Engineer: A tryptophan stands out at the binding site of this target, an Immunity protein 63 domain-containing protein from Lachnospiraceae.

The target is: MSESAALFRKGRYVTEKDLDIIINIFKDMKFVAGRKSELDEKDSGWVLSFVNDDWIKRWEGYYYQENGMDDNDHIIIYFYKNARDSFFEYIPSMKQYLPYYLLVDNMLRREKTLLEFLHRYFILFPEDVFWGDYFYTKDDIDKVYAKVPWNENWCYEDPKTF

The starting three-helix minibinder is: SLNMDVKEVRIEIGKLTRKLRDPEITEADIARMEELLAYVEEVRRAGTDPNDGRMNHLQKGLKRALERARA

Computed backbone of the complex, before any changes:
Amino acid sequence: MSESAALFRKGRYVTEKDLDIIINIFKDMKFVAGRKSELDEKDSGWVLSFVNDDWIKRWEGYYYQENGMDDNDHIIIYFYKNARDSFFEYIPSMKQYLPYYLLVDNMLRREKTLLEFLHRYFILFPEDVFWGDYFYTKDDIDKVYAKVPWNENWCYEDPKTF
Amino acid sequence: SLNMDVKEVRIEIGKLTRKLRDPEITEADIARMEELLAYVEEVRRAGTDPNDGRMNHLQKGLKRALERARA
């Protein structure tokens, strides 16, 4: 069963440049975009599979079935170019209803990869909000990122406890 | 199996949750959200959609939208 998460931005204007930024953040984390597929018929967005580059090099040409990709080696991101009628959620810190534009397919067993991504992401987009089990701001992510040892369950816990 | 298209369901959920921004949400709208939640929960239980993360997101959002609409 998947445990999905989402990113919300004040102002709904996202572009392919935003997608390129996300791809570059993952690339800096040593994750490469494998398959880029259209999400729906009407050019509404994309689904991207990001895969740990070190894993690909070890298993080049061989199927995942026998040695299985670790969940942390792979993350699926849905990117919505136009989330007009997809879903609106109330974002407490912004006090308004917003559509999401980025969906994380499953944060379960990807908590470290997701934390590394969000730390870098919030440098560029400090006003965006992440919806895991709770709503997390840049300040919340900064607290989790700075803590040693890191909290393996951060995206399932109330950020008031950070 | 159900003849509902997941894309059409997603679009309808978007339209209904947009109404929560306005005082126009009706009891019929709430009843419809409950029906769509049941559909999404059944799709997830049955494992008939390859994109379970999208289904989870719809379920999670509908539950929260209904809590807000009923308050």

Analyst: Every structure and change in binding here is computed rather than measured. Each variant is compared with the template, the best design so far.

Engineer: Does the binder do better or worse with N56Y and R68H?

Analyst: Far worse, by prediction. In helix 3, N56 hydrogen-bonds to target S2 and S4, while R68 rests against target Y90 and Y97. The variant has no reliable modelled placement, and neither substitution can be blamed alone.

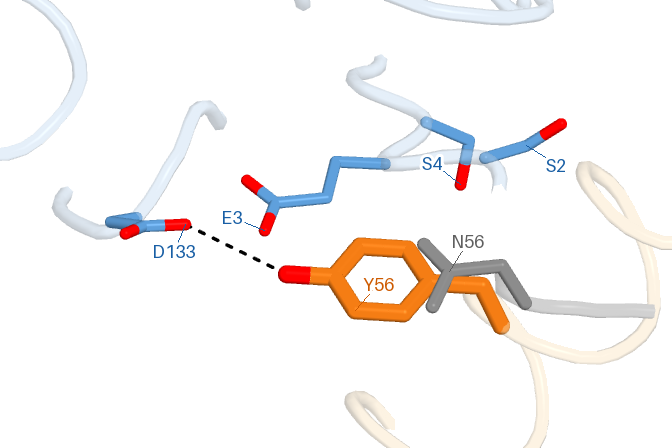
N56Y is shown near target S2, E3 and S4, with the old side chain gray, the new one orange and target residues blue. In every panel, a dashed line is a polar contact in that particular model; some don't hold up in repeat predictions, and the text doesn't count them.

Engineer: Would H57Q with K63R be preferred over the template?

Analyst: No, predicted binding is about the same, so the template stays. Glutamine keeps histidine's contacts with target Y100, L103 and W131 and adds a hydrogen bond to target S4. Neither residue at binder position 63 steadily touches the target.

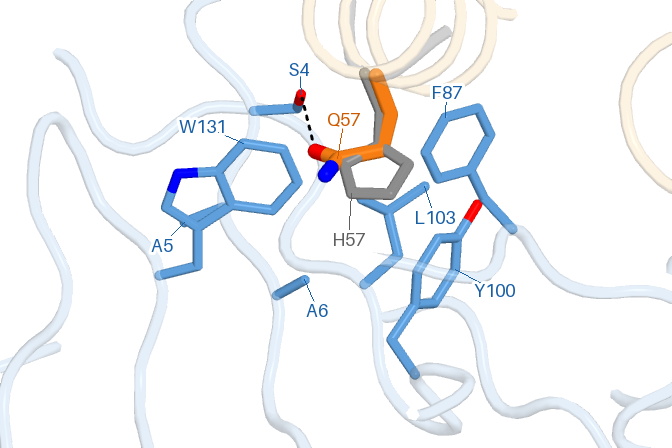
H57Q is shown among target S4, Y100, L103 and W131.

Engineer: True or false: D52Q strengthens binding.

Analyst: False; predicted binding is much weaker. D52 hydrogen-bonds to the backbone of target S2, and with glutamine the docking becomes uncertain. A short, negative side chain may both fit here and stabilize the start of helix 3.

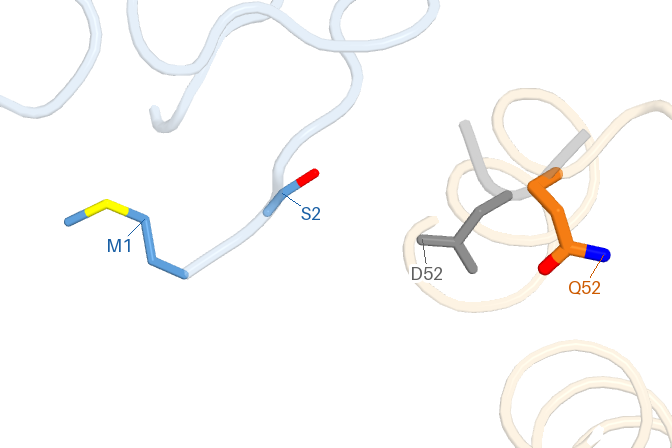
D52Q is shown beside target M1 and S2.

Engineer: I'm deciding whether to order H57L. Is it better or worse?

Analyst: Better; predicted binding improves, and this becomes the template. Leucine keeps the backbone hydrogen bond to target S4 and the packing against Y100, L103 and W131, and also reaches target A5, A6 and F87. A nonpolar side chain probably suits this greasy pocket, outweighing binder G53's lost hydrogen bond to target D105.

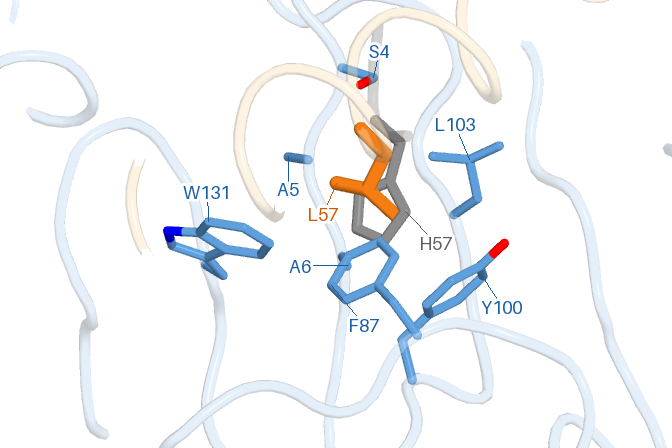
H57L is shown among target A5, A6, F87, Y100, L103 and W131.

Engineer: Would K7D be preferred for engaging the target?

Analyst: No, the template is predicted to bind better. Its K7, in helix 1, has no lasting contact, whereas aspartate forms a salt bridge with target K42. That seemingly favorable pairing doesn't explain the drop.

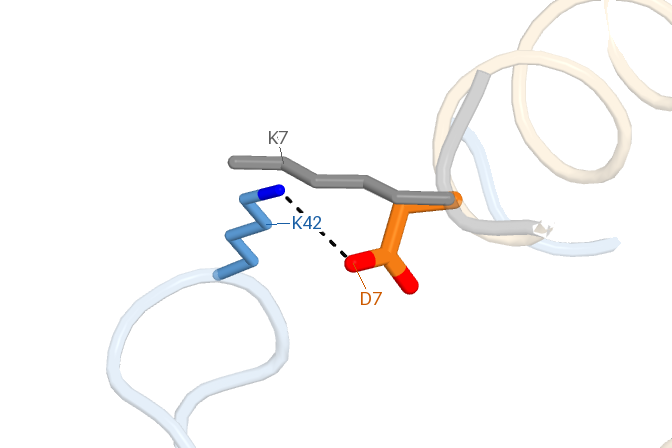
K7D is shown beside target K42.

Engineer: True or false: T17R with G53M tightens binding.

Analyst: False; computed binding falls sharply, with no dependable pose. Binder T17 lies against target F87 and F88 and hydrogen-bonds to the F88 backbone, while binder G53's backbone bonds to target S4. Either larger side chain might crowd these close approaches.

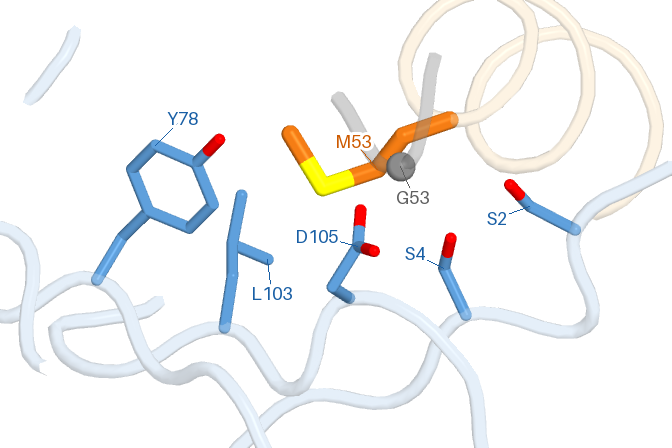
G53M is shown near target S2, S4, Y78, L103 and D105.

Engineer: Does R68Y bind better or worse?

Analyst: Far worse, in the prediction. Binder R68 leans on target Y90 and hydrogen-bonds to Y97, but the variant cannot be placed with confidence. A rigid ring perhaps cannot match arginine's flexible reach and positive charge beside these tyrosines.

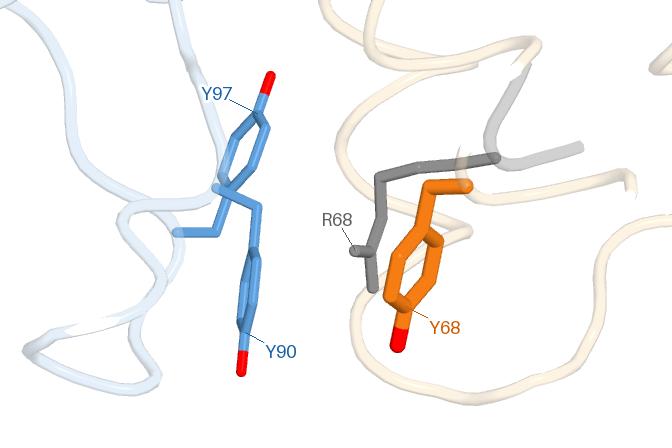
R68Y is shown with target Y90 and Y97.

Engineer: Would I13L be preferred over the template?

Analyst: Yes, it is predicted to bind better, and it carries forward alongside H57L. In helix 1, isoleucine only grazes target F87, while leucine settles against the ring, probably because it branches farther from the backbone. Binder R10 also gains packing against target D85 and a hydrogen bond to its backbone.

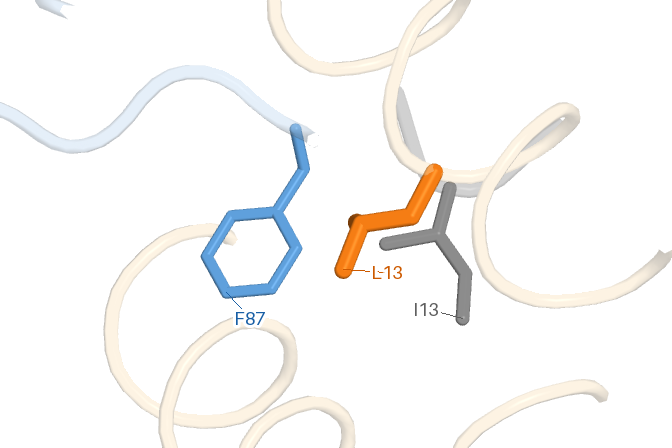
I13L is shown beside target F87.

Engineer: True or false: R10V with G61N strengthens binding.

Analyst: False; expected binding is far weaker, and the pose is unresolved. Valine cannot reproduce R10's salt bridge to target D43 or its hydrogen bond to D85. Binder G61 skims target F87, E89 and W131, so asparagine may lack room. Either could be responsible.

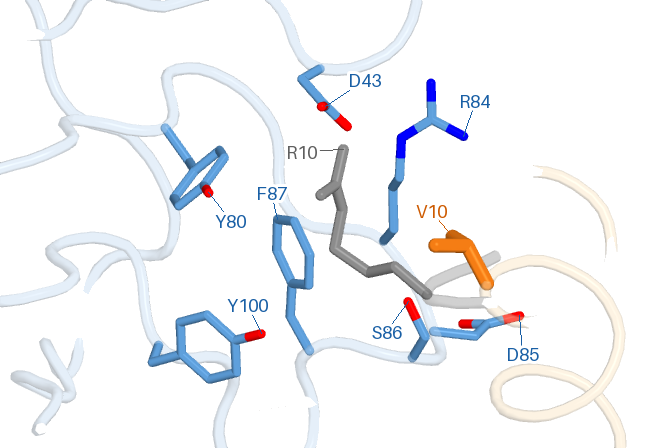
R10V is shown near target D43, D85, S86 and F87.

Engineer: If I order L57M, should I expect better or worse binding?

Analyst: Much worse, as modelled. Methionine retains all of leucine's pocket partners and adds packing against target S4, so the contacts leave this unexplained. Leucine's branched, less flexible shape may matter as well as its hydrophobicity.

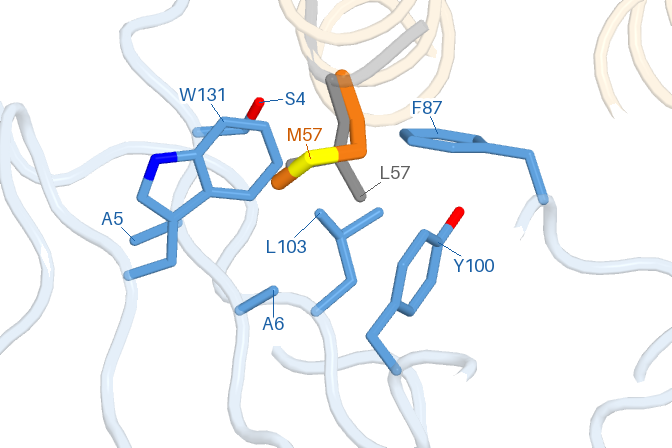
L57M is shown among target S4, F87, Y100, L103 and W131.

Engineer: Would K7A with E8D be preferred?

Analyst: Yes, predicted binding improves, and both join the template. Binder K7 touches target D43 beforehand, and E8 has no stable partner. Afterward, A7 sits against target K42, while binder D8 and D5 form salt bridges with it. Surrounding that lysine with negative charge plausibly helps, though neither substitution earns separate credit.

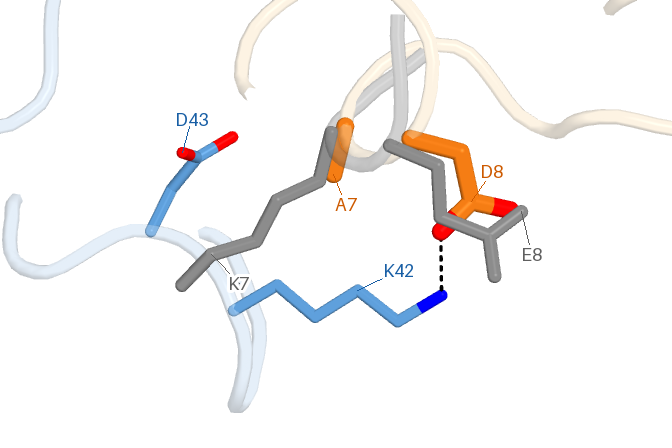
K7A and E8D are shown with target K42 and D43.

Engineer: True or false: going back with L57H strengthens binding.

Analyst: False; predicted binding drops steeply. Histidine loses leucine's contacts with target A5 and A6, and binder R10 loses its hydrogen bond to target D85. This again suggests that leucine fits the pocket better than a polar ring.

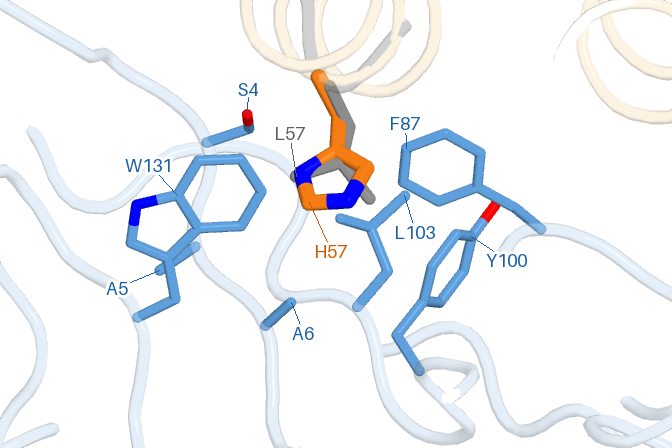
L57H is shown among target A5, A6, F87 and W131.

Engineer: Is D8N with L13I better or worse?

Analyst: Far worse, by computation. Asparagine turns the salt bridge with target K42 into a hydrogen bond, while isoleucine still meets target F87. Binder R10 loses its salt bridge to target D43, and binder R44 lets go of target M1 and S2. The earlier I13L result suggests the reversal contributes, but the lost charge may too.

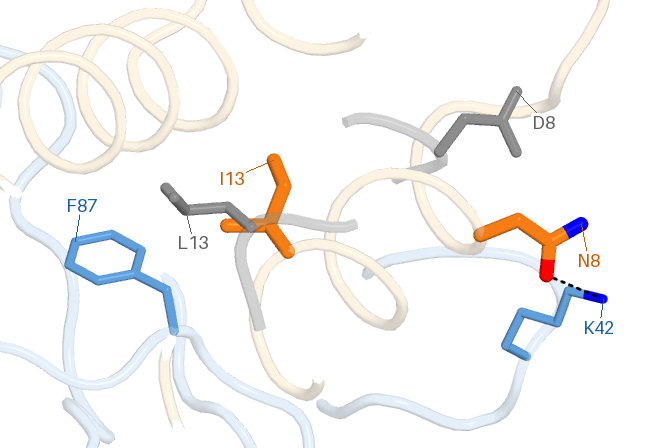
D8N and L13I are shown with target K42 and F87.

Engineer: Would L20Y be preferred over the template?

Analyst: No, the template has better predicted binding. Both side chains reach from helix 1 to target Y97. With tyrosine, however, binder R21 loses that partner, and binder R64 and R68 lose contacts with target Y90. The larger ring may displace its neighbors.

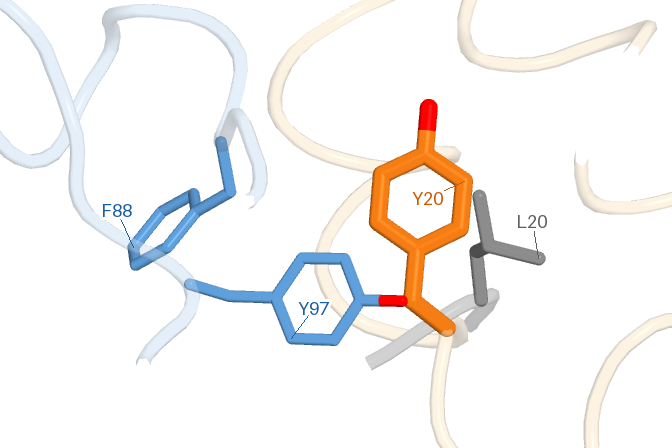
L20Y is shown near target F88 and Y97.

Engineer: True or false: R21M with D52W improves binding.

Analyst: False; modelled binding is much weaker. Methionine preserves R21's packing against target F88 and Y97. Tryptophan gives up D52's hydrogen bond to target S2 and merely brushes D105, while contacts along the target's N-terminus rearrange. Given D52Q, losing aspartate is the likelier cause, though it isn't isolated here.

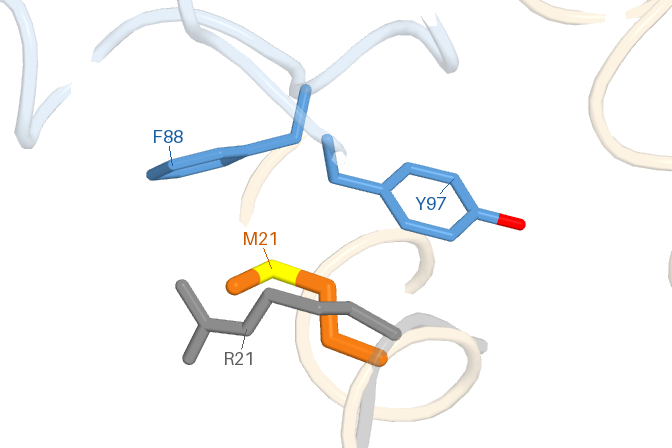
R21M is shown beside target F88 and Y97.

Engineer: Does N56H bind better or worse?

Analyst: Neither; the prediction is about the same, and the template stays. Histidine keeps asparagine's hydrogen bonding to target S4, leaves S2 and rests against E3. Preserving the bonds to S4 may be enough.

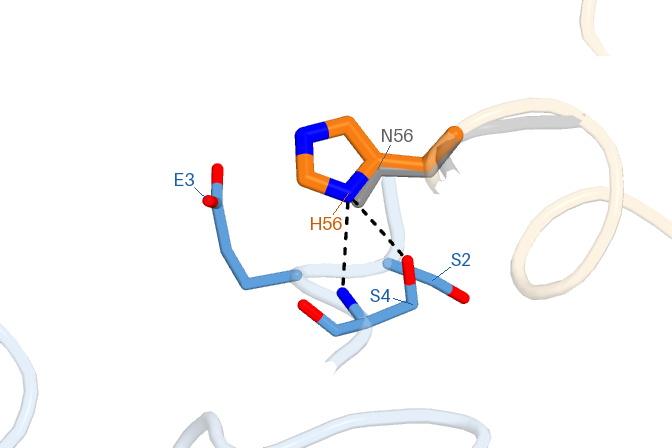
N56H is shown with target S2, E3 and S4.

Engineer: Would A7L with L13A be preferred?

Analyst: No, the template is expected to bind far better. Binder positions 7 and 13 still touch target K42 and F87, respectively, but packing against target S86, Y78 and A5 is lost elsewhere. Alanine may cover F87 poorly, or leucine may crowd K42.

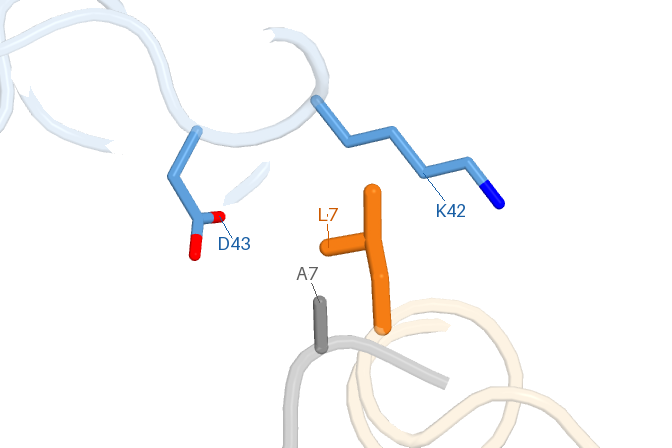
A7L is shown near target K42 and D43.

Engineer: Which design comes out best overall?

Analyst: The one carrying K7A, E8D, I13L and H57L, which is predicted to bind far better than the start.

Its sequence is: SLNMDVADVRIELGKLTRKLRDPEITEADIARMEELLAYVEEVRRAGTDPNDGRMNLLQKGLKRALERARA

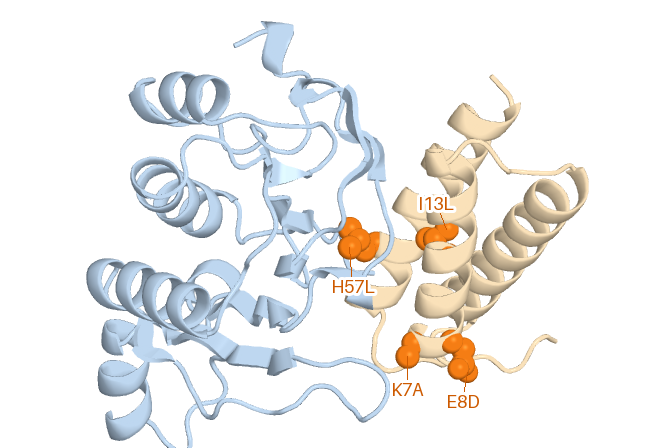
The whole final complex is shown with the target pale blue, the binder pale orange and side chains that differ from the start as orange spheres.

Engineer: What does this target want from a binder?

Analyst: The predictions favor leucine at binder position 57, in the pocket lined by target A5, A6, F87, Y100, L103 and W131, and another leucine at 13 against F87. Around that core, they favor aspartate at 52 by the target's N-terminus, arginine at 68 by target Y90 and Y97, and leucine over tyrosine at 20. Alanine at 7 and aspartate at 8 are favored as a pair beside target K42, while 56 accepts asparagine or histidine for hydrogen bonding to target S4.

They argue against methionine or histidine at 57, aspartate at 7, glutamine at 52 and tyrosine at 68. Keeping binder R10, T17, G53 and G61 also looks prudent, although that evidence comes only from paired substitutions.